Designing a minibinder against protein phosphatase 1 regulatory subunit 7

How does a small protein grip a surface that mixes exposed backbone, greasy side chains and charged groups? The site on this target, protein phosphatase 1 regulatory subunit 7 from leotiomyceta (possibly just one domain), offers a short strand beside loops rich in leucine and glutamate. A binder must cover the nonpolar patches without leaving polar groups unpartnered. Every structure and outcome here is a model prediction, not an experimental result.

The target sequence is: MLTEVQEIENLDTLTGLEELWLGKNKITELKNISHLSNLKILSIQSNRLPQITGLSNLPNLEELYISHNALTEISGLDSNVNLRVLDISNNKITHLANIGPLEHLEELWASSNLLSSFEEVERELAKKKELNTVYFEMNPLQLRSPALYRNKVRLGLPQIQQIDASMCQPFPLF

The starting 65-residue binder is: QQYSFFGENEEAMEAKLSSIFKSLGSDVTKLVAFPDDDDPDIRTIELYVNIDGEETIYILSYKKQ

Predicted complex (target, then binder):
């Protein structure tokens, strides 16, 4: 059955599928989606995924929503070069890594993780010329430096127009 | 337009889904699968079928056994 999370059978017959929304289904592993090559939007939010797997044959994927899972790292996205939106909020991710191939990324939603390094943010994201929105709220980045957080992100990522739910404002005059 | 189906059990739902996939599977553009907000044993599948720009939504609900 399509709602049985251990085996997603018959989805491979849906060759024209562009959107797949599987939120709140207690999924522990993605199976049998490798044939959905036209998929543009995948949501597996609020599931039980410990890692990102099964996405290597989805070259047209533009949006991935995988918030509220059990991810400890970003991986498994090397082939998803057309991603514009990546939502990894509410996981246990400790490092920004393995996102170099995502050259067209516009939005990174990474609130409520374990990200702690502003140097890592700049190193991984500053060269992404289309990136305009980041969410890093409720990470050690923000919690350990609340007064400086927004300015540090903005200085490391000068292309950014929005940090968390707030647009970037001109720096105050000193 | 929209068609709703409530299956008596999982087998009835699987048969209905198989029928829809056999006849319309290549025209399915969106699939949403979620548990009911009020009864977590009720599952709903929404299939968005697009033929020549005309969208039809099949809403199939069943009680998980």
């Amino acid at each position: 059955m399509l709602t049985e999370v251990q085996e997603i059978e018959n989805l491979d017959t849906l060759t024209g599928l562009e959107e797949l929304w599987l939120g709140k289904n207690k999924i522990t592993e993605l199976k049998n989606i490798s044939h959905l090559s036209n998929l543009k939007i995948l949501s597996i939010q609020s599931n039980r995924l410990p890692q990102i797997t099964g996405l290597s044959n989805l070259p047209n994927l533009e949006e991935l929503y995988i918030s509220h899972n059990a991810l400890t790292e970003i991986s498994g996205l090397d082939s998803n070069v057309n991603l514009r939106v990546l939502d990894i909020s509410n996981n246990k991710i400790t490092h920004l890594a393995n996102i170099g191939p995502l050259e067209h990324l516009e939005e990174l939603w990474a609130s409520s993780n374990l990200l702690s390094s502003f140097e890592e943010v700049e190193r991984e994201l500053a060269k992404k010329k289309e990136l305009n929105t980041v969410y890093f709220e409720m990470n050690p980045l923000q919690l350990r430096s609340p007064a400086l957080y927004r300015n540090k992100v903005r200085l490391g990522l000068p292309q950014i127009q929005q940090i968390d739910a707030s647009m970037c404002q001109p720096f105050p005059l000193f | 337009q929209q068609y709703s189906f409530f299956g008596e059990n999982e087998e009835a739902m699987e048969a209905k889904l198989s029928s829809i996939f056999k006849s319309l599977g290549s025209d399915v553009t969106k699939l949403v699968a979620f548990p009911d907000d009020d009864d977590p044993d009720i599952r709903t599948i929404e299939l968005y079928v697009n033929i020549d720009g005309e969208e039809t939504i099949y809403i199939l609900s069943y009680k998980k056994q």

Edits and unlabelled residues belong to the binder; target residues are marked as such. At the start, T29, L31 and A33 in the binder's second strand form backbone hydrogen bonds along target E18 to W21, and K30 makes a salt bridge with target E19. F21, on the helix, rests against target N10 and L14. Each mutant is built on the running best and compared with it.

Q: Is the predicted effect of S26Q/V28E/L31V/Y62L on affinity enhancing, neutral or detrimental?

A: Strongly detrimental. The mutant has no reliable docked position, so its contacts cannot be read. In the starting design, V28 covers target L14 and L31 lies against target L20. A charge at the first position and a shorter branch at the second plausibly spoil this nonpolar fit, though neither edit is tested alone.

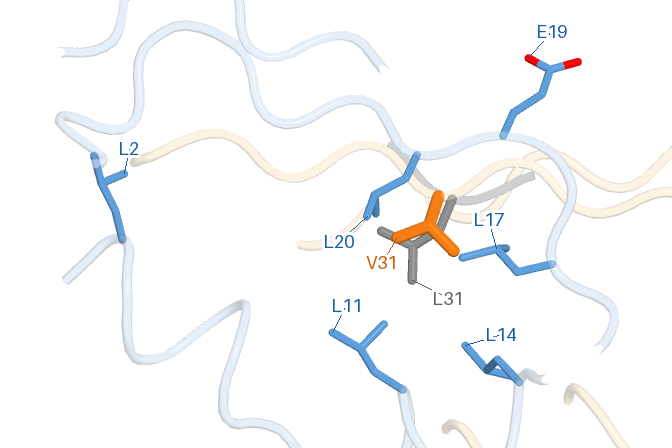
L31V beside target L14, L17 and L20, with the old side chain gray, the new one orange and target residues blue. Each close-up shows one of several predicted models, with close polar atoms joined by dashes; a bond that most other predictions lack is treated as absent in the text.

Q: True or false: E14K/F21W/F34Y/P35V would boost affinity.

A: False; predicted affinity goes down. W21 keeps the contacts with target N10 and L14, adding target L11 and a hydrogen bond to target T13. However, V35 only grazes target K24, which the proline ring rested against. Y34 remains peripheral and position 14 stays off the target. Extra contacts at one position evidently do not ensure an overall gain.

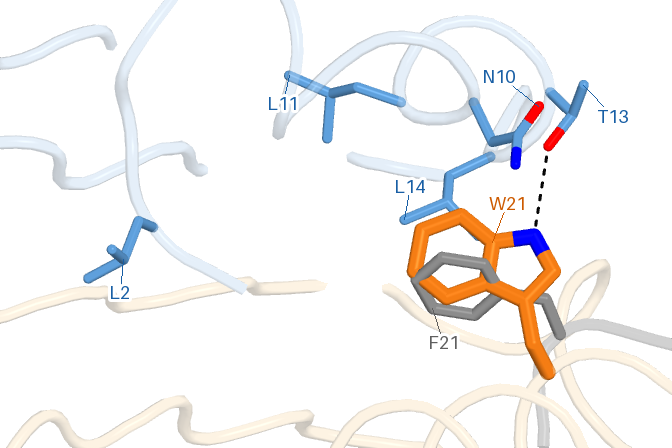
F21W with target N10, L11, T13 and L14.

Q: What's the likely effect of F21W/K30V/L31A?

A: Likely a large loss in binding. V30 gives up the salt bridge to target E19 and the packing on target W21. A31 retains its backbone bonds but touches target L17 in place of target L20. Binder W21 bonds to target T13 but leaves target N10. Strand pairing seems insufficient without the side chains around it.

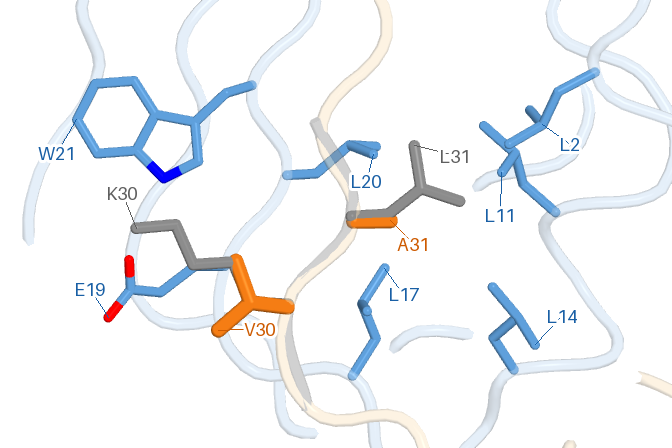
L31A and K30V with target L17, E19, L20 and W21.

Q: I'm deciding whether to order E14I/L31Y/Y62R. Does it bind better or worse than the running best?

A: Much worse, by prediction, with no dependable binding arrangement. E14 and Y62 have no lasting target contact to lose, which casts suspicion on L31Y. A bulky ring with a hydroxyl may not fit where leucine meets target L20.

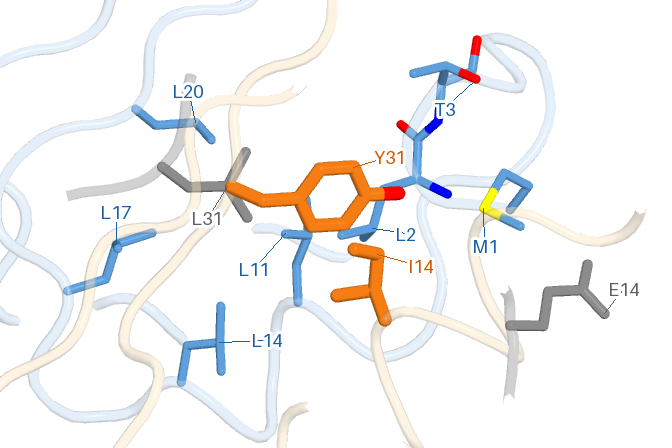
L31Y and E14I, with the mutant laid onto the earlier pose, near target M1, L2, L14 and L20.

Q: Does E14Q/F21Y/K30R/I45A weaken binding?

A: Yes, it is predicted to. Y21 and R30 preserve their predecessors' contacts, Q14 reaches target M1, and R43 gains a salt bridge to target E4. These contacts do not explain the loss. I45A, which has no steady target contact, might loosen the binder's own packing.

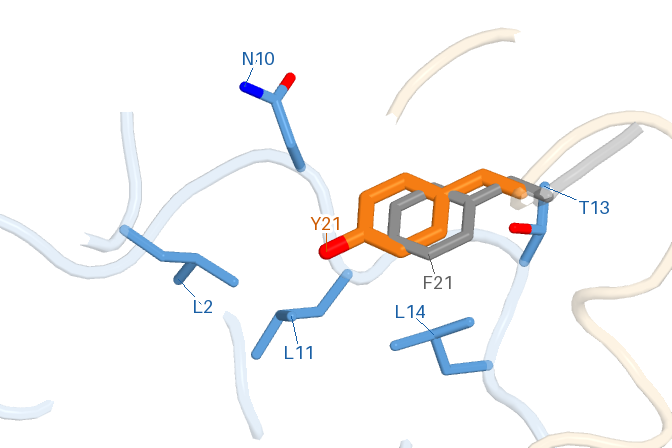
F21Y with target N10, T13 and L14.

Q: Classify the predicted effect of K16A/F34Y: enhancing, neutral or detrimental?

A: Enhancing, and this mutant becomes the running best. Position 16 stays clear of the target, and Y34 skims target G23 and N25 just as phenylalanine does, so the edited contacts offer no explanation. Alanine may stabilize the helix. F34Y also appears in an earlier losing mutant, leaving its own contribution uncertain.

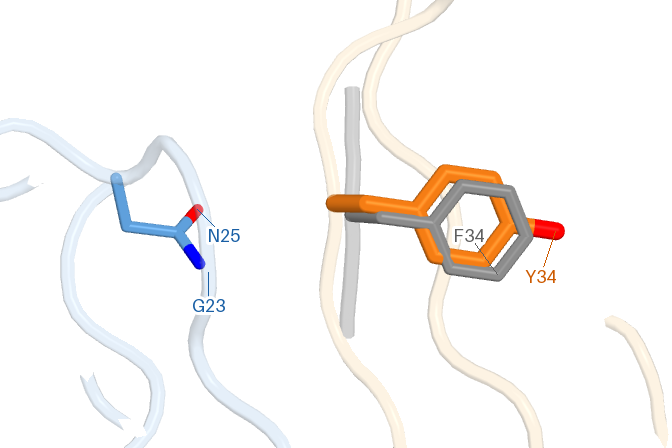
F34Y near target G23 and N25.

Q: True or false: S19K/F21L/A33H would raise affinity.

A: False; computed affinity falls. In the running best, F21 spreads across target I8, N10, L11 and L14, whereas the smaller leucine loses target I8 and L11. H33 keeps its backbone bonds and adds packing on target N25, and K19 makes no lasting contact. Reduced nonpolar coverage at position 21 is a plausible cause.

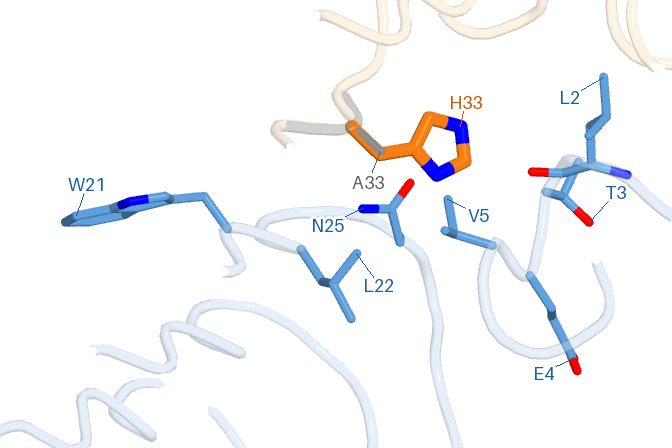
A33H with target V5, W21 and N25.

Q: What effect should we expect from G7F/M13Q/R43L?

A: Likely a gain in binding, and all three edits carry forward. R43 sits near a like charge, target K26; leucine removes that pairing and settles against target L2. Elsewhere, S18 gains contact with target E9. Trading repulsion for nonpolar packing is a reasonable explanation, although F7 and Q13, both away from the target here, could contribute indirectly.

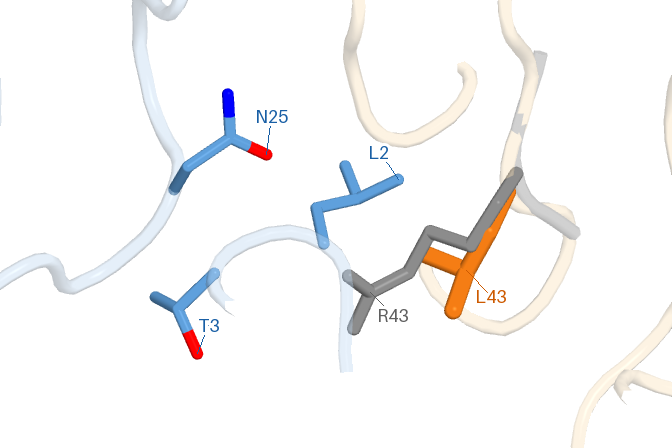
R43L with target L2, T3 and N25.

Q: Before I order Y3K/A12E/S18L/I45V, does it bind better or worse than the running best?

A: Better; predicted binding improves, making this the new running best. S18 hydrogen-bonds to target E9 and N10, while L18 instead packs against target M1 and N10. E14, L17 and F21 also meet target M1, and Q13 bonds to its backbone. Contacts with target I8 and L11 are lost. K3 and E12 stay off the target, and V45 only brushes it. Enclosing the methionine probably outweighs the losses, though no edit is isolated.

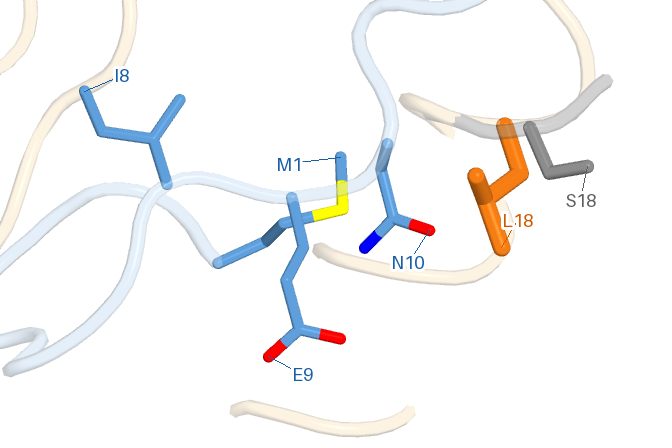
S18L with target M1, E9 and N10.

Q: Does Q13F/F21K/Y34F/L43R weaken binding?

A: Yes, sharply, in the prediction. F13 cannot supply glutamine's hydrogen bond to target M1, and K21 no longer packs on target M1 or N10, though it bonds to the latter's backbone. E14, L17 and L18 also release the methionine. R43 keeps target T3 but loses target E4, while F34 stays marginal. The dismantled helix cluster probably accounts for much of the drop.

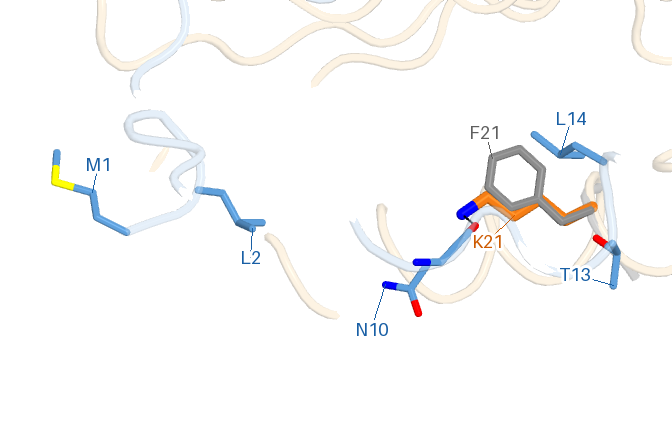
F21K with target M1, N10 and L14.

Q: Is E14L/L43H/Y62H predicted to be enhancing, neutral or detrimental?

A: Detrimental. L14 loses the glutamate's contact with target M1, and Q13, L17 and L18 let go of it too. H43 moves from target T3 and E4 to target M1, which H62 only grazes. Binder E10 also ends up near the like charge of target E4. A greasier helix does not necessarily hold the methionine better.

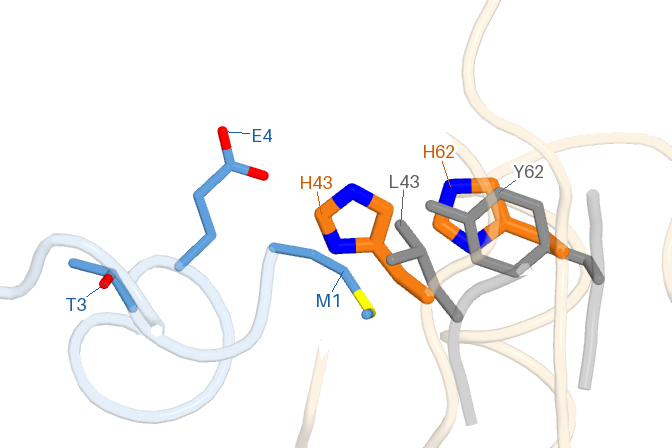
L43H and Y62H with target M1, T3 and E4.

Q: True or false: L18M/F21R/V28G/D37E would boost affinity.

A: False; modelled affinity falls steeply, and the binder shifts position. M18 and R21 both leave target M1 and N10. G28 loses valine's packing on target L14 and its backbone bond to target L17, and E37 has no steady contact. New D27 contacts with target L14 and T15 apparently cannot replace these nonpolar anchors.

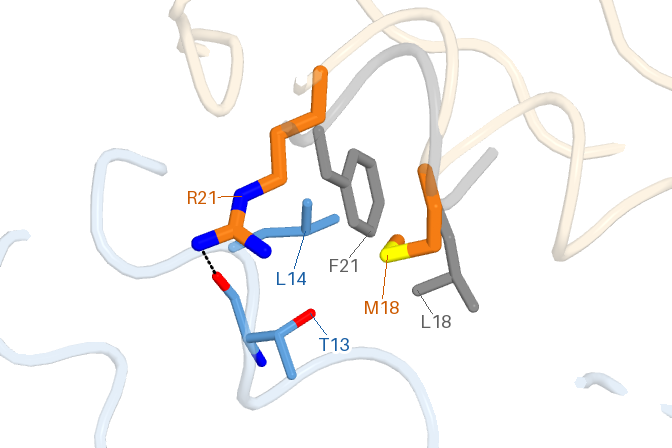
F21R and L18M, with the old binder laid onto the new pose, near target T13 and L14.

Q: What's the likely effect of L18K/T29K/A33L/L43E?

A: Likely a major loss in binding. K18 gains a salt bridge to target E9, but the helix loses its hold on target M1. E43 abandons target T3 and E4, perhaps repelled by the latter. K29 and L33 preserve strand pairing, with L33 adding target L22. The new charge pair seems a poor exchange for the lost packing.

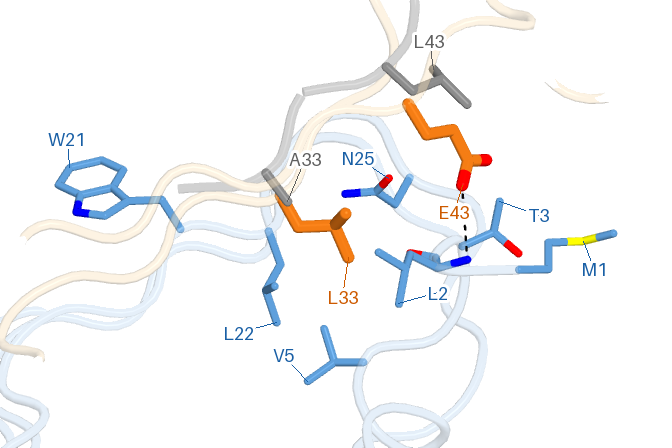
A33L and L43E with target L2, T3, L22 and N25.

Q: I'm considering A33T/P40H/L43N. Does it bind better or worse than the running best?

A: Worse; predicted binding drops. T33 adds hydrogen bonds to target W21 and N25, and N43 bonds to target T3. However, position 43 loses target E4, H40 loses proline's faint touch there, and Q13 loses its bond to target M1. The new polar contacts may not repay the cost of shedding water.

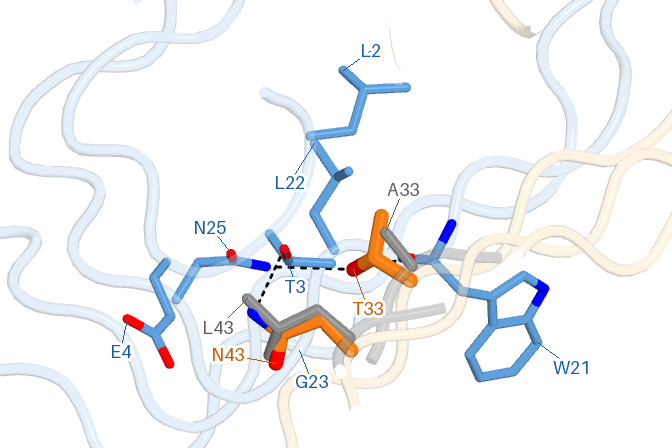
A33T and L43N with target T3, E4, W21 and N25.

Q: Does L17E/L31I/V32I weaken binding?

A: Yes, the predicted weakening is large. Binder E17 scarcely reaches target M1, which leucine packed against, and the Q13 bond disappears. I31 and I32 retain the strand contacts, with I31 adding target L17. A charge beside the methionine is the clearest suspect, but isoleucine's different branching at position 31 could also matter.

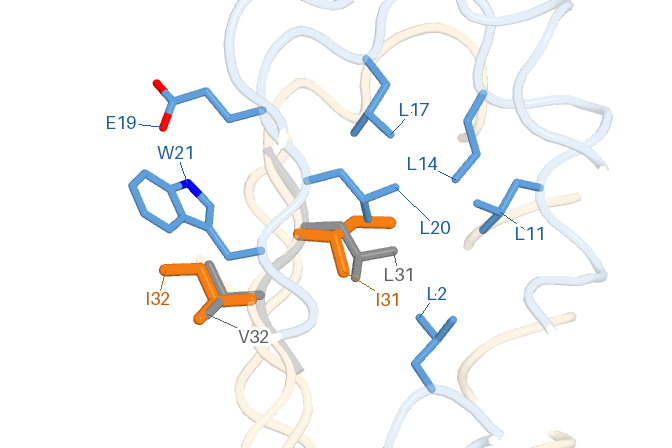
L31I and V32I with target L2, L17, L20 and W21.

Q: Classify the expected effect of L17V/F21V: enhancing, neutral or detrimental?

A: Strongly detrimental. Both shortened side chains lose target M1, although V21 still touches target N10 and L14. Q13 and L18 also lose the methionine, and L31 loses target L2. Being nonpolar appears insufficient here: valine has less reach and is also less comfortable in a helix.

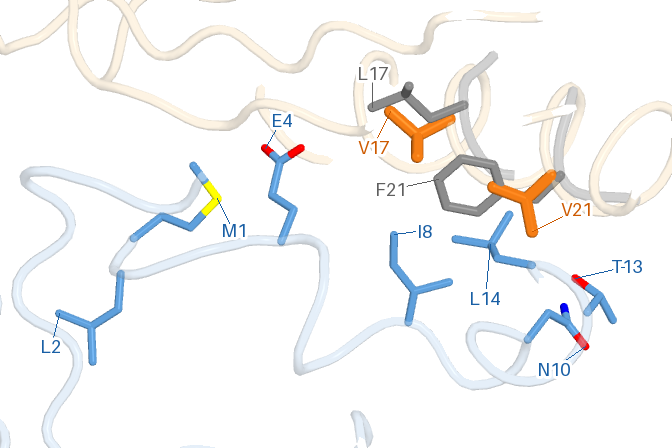
F21V and L17V with target M1, I8, N10 and L14.

Q: True or false: F21L/V32L/P35L/D37N would increase affinity.

A: False; predicted affinity drops substantially. L21 keeps target L14 but loses target M1 and N10, and the Q13 bond goes too. L32 still packs on target W21, while L35 only brushes target K24 and N37 drifts clear of it. Losing the phenylalanine and proline rings plausibly loosens both ends of the interface.

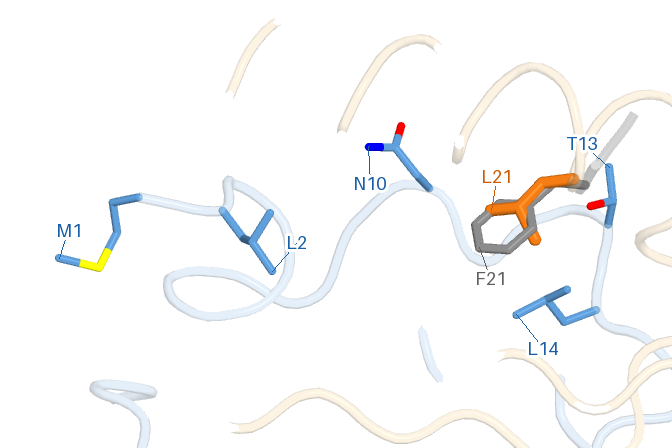
F21L with target M1, N10 and L14.

The overall best combines K16A/F34Y, G7F/M13Q/R43L and Y3K/A12E/S18L/I45V. It is predicted to bind far better than the start, with a confidently modelled interface.

Its sequence is: QQKSFFFENEEEQEAALLSIFKSLGSDVTKLVAYPDDDDPDILTVELYVNIDGEETIYILSYKKQ

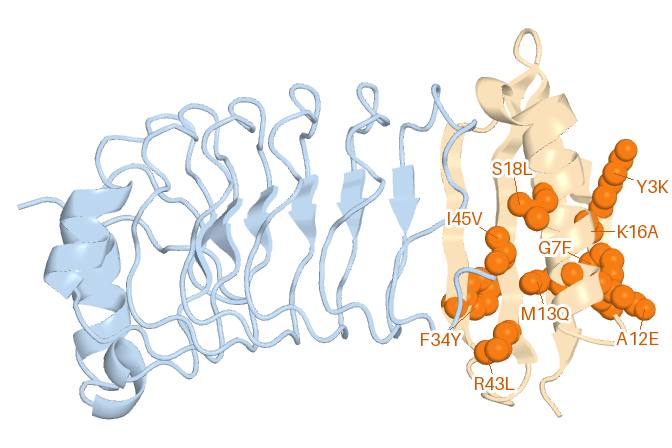
The final complex, with the target pale blue, the binder pale orange and side chains that differ from the start shown as orange spheres.

For this target, the predictions favor a paired strand backed by well-fitted side chains. Keep the backbone bonds from V28, T29, L31 and A33 to target L17 through W21. Along that edge, they favor valine at 28 over target L14, lysine at 30 for target E19, leucine at 31 against target L2 and L20, valine at 32 on target W21, and proline at 35 on target K24.

On the helix, they favor enclosing target M1 with leucines at 17 and 18, phenylalanine at 21, the packing of E14 and a hydrogen bond from Q13. Leucine suits position 43 beside target T3 and E4, with K64 supplying a salt bridge to the latter.

Because the edits come in groups, individual preferences remain inferences. Still, every mutant replacing F21 or L31 is predicted to bind worse. The predictions also discourage charges at 17, 18 or 28, polar replacements for L43, and trading close nonpolar packing for extra hydrogen bonds or salt bridges.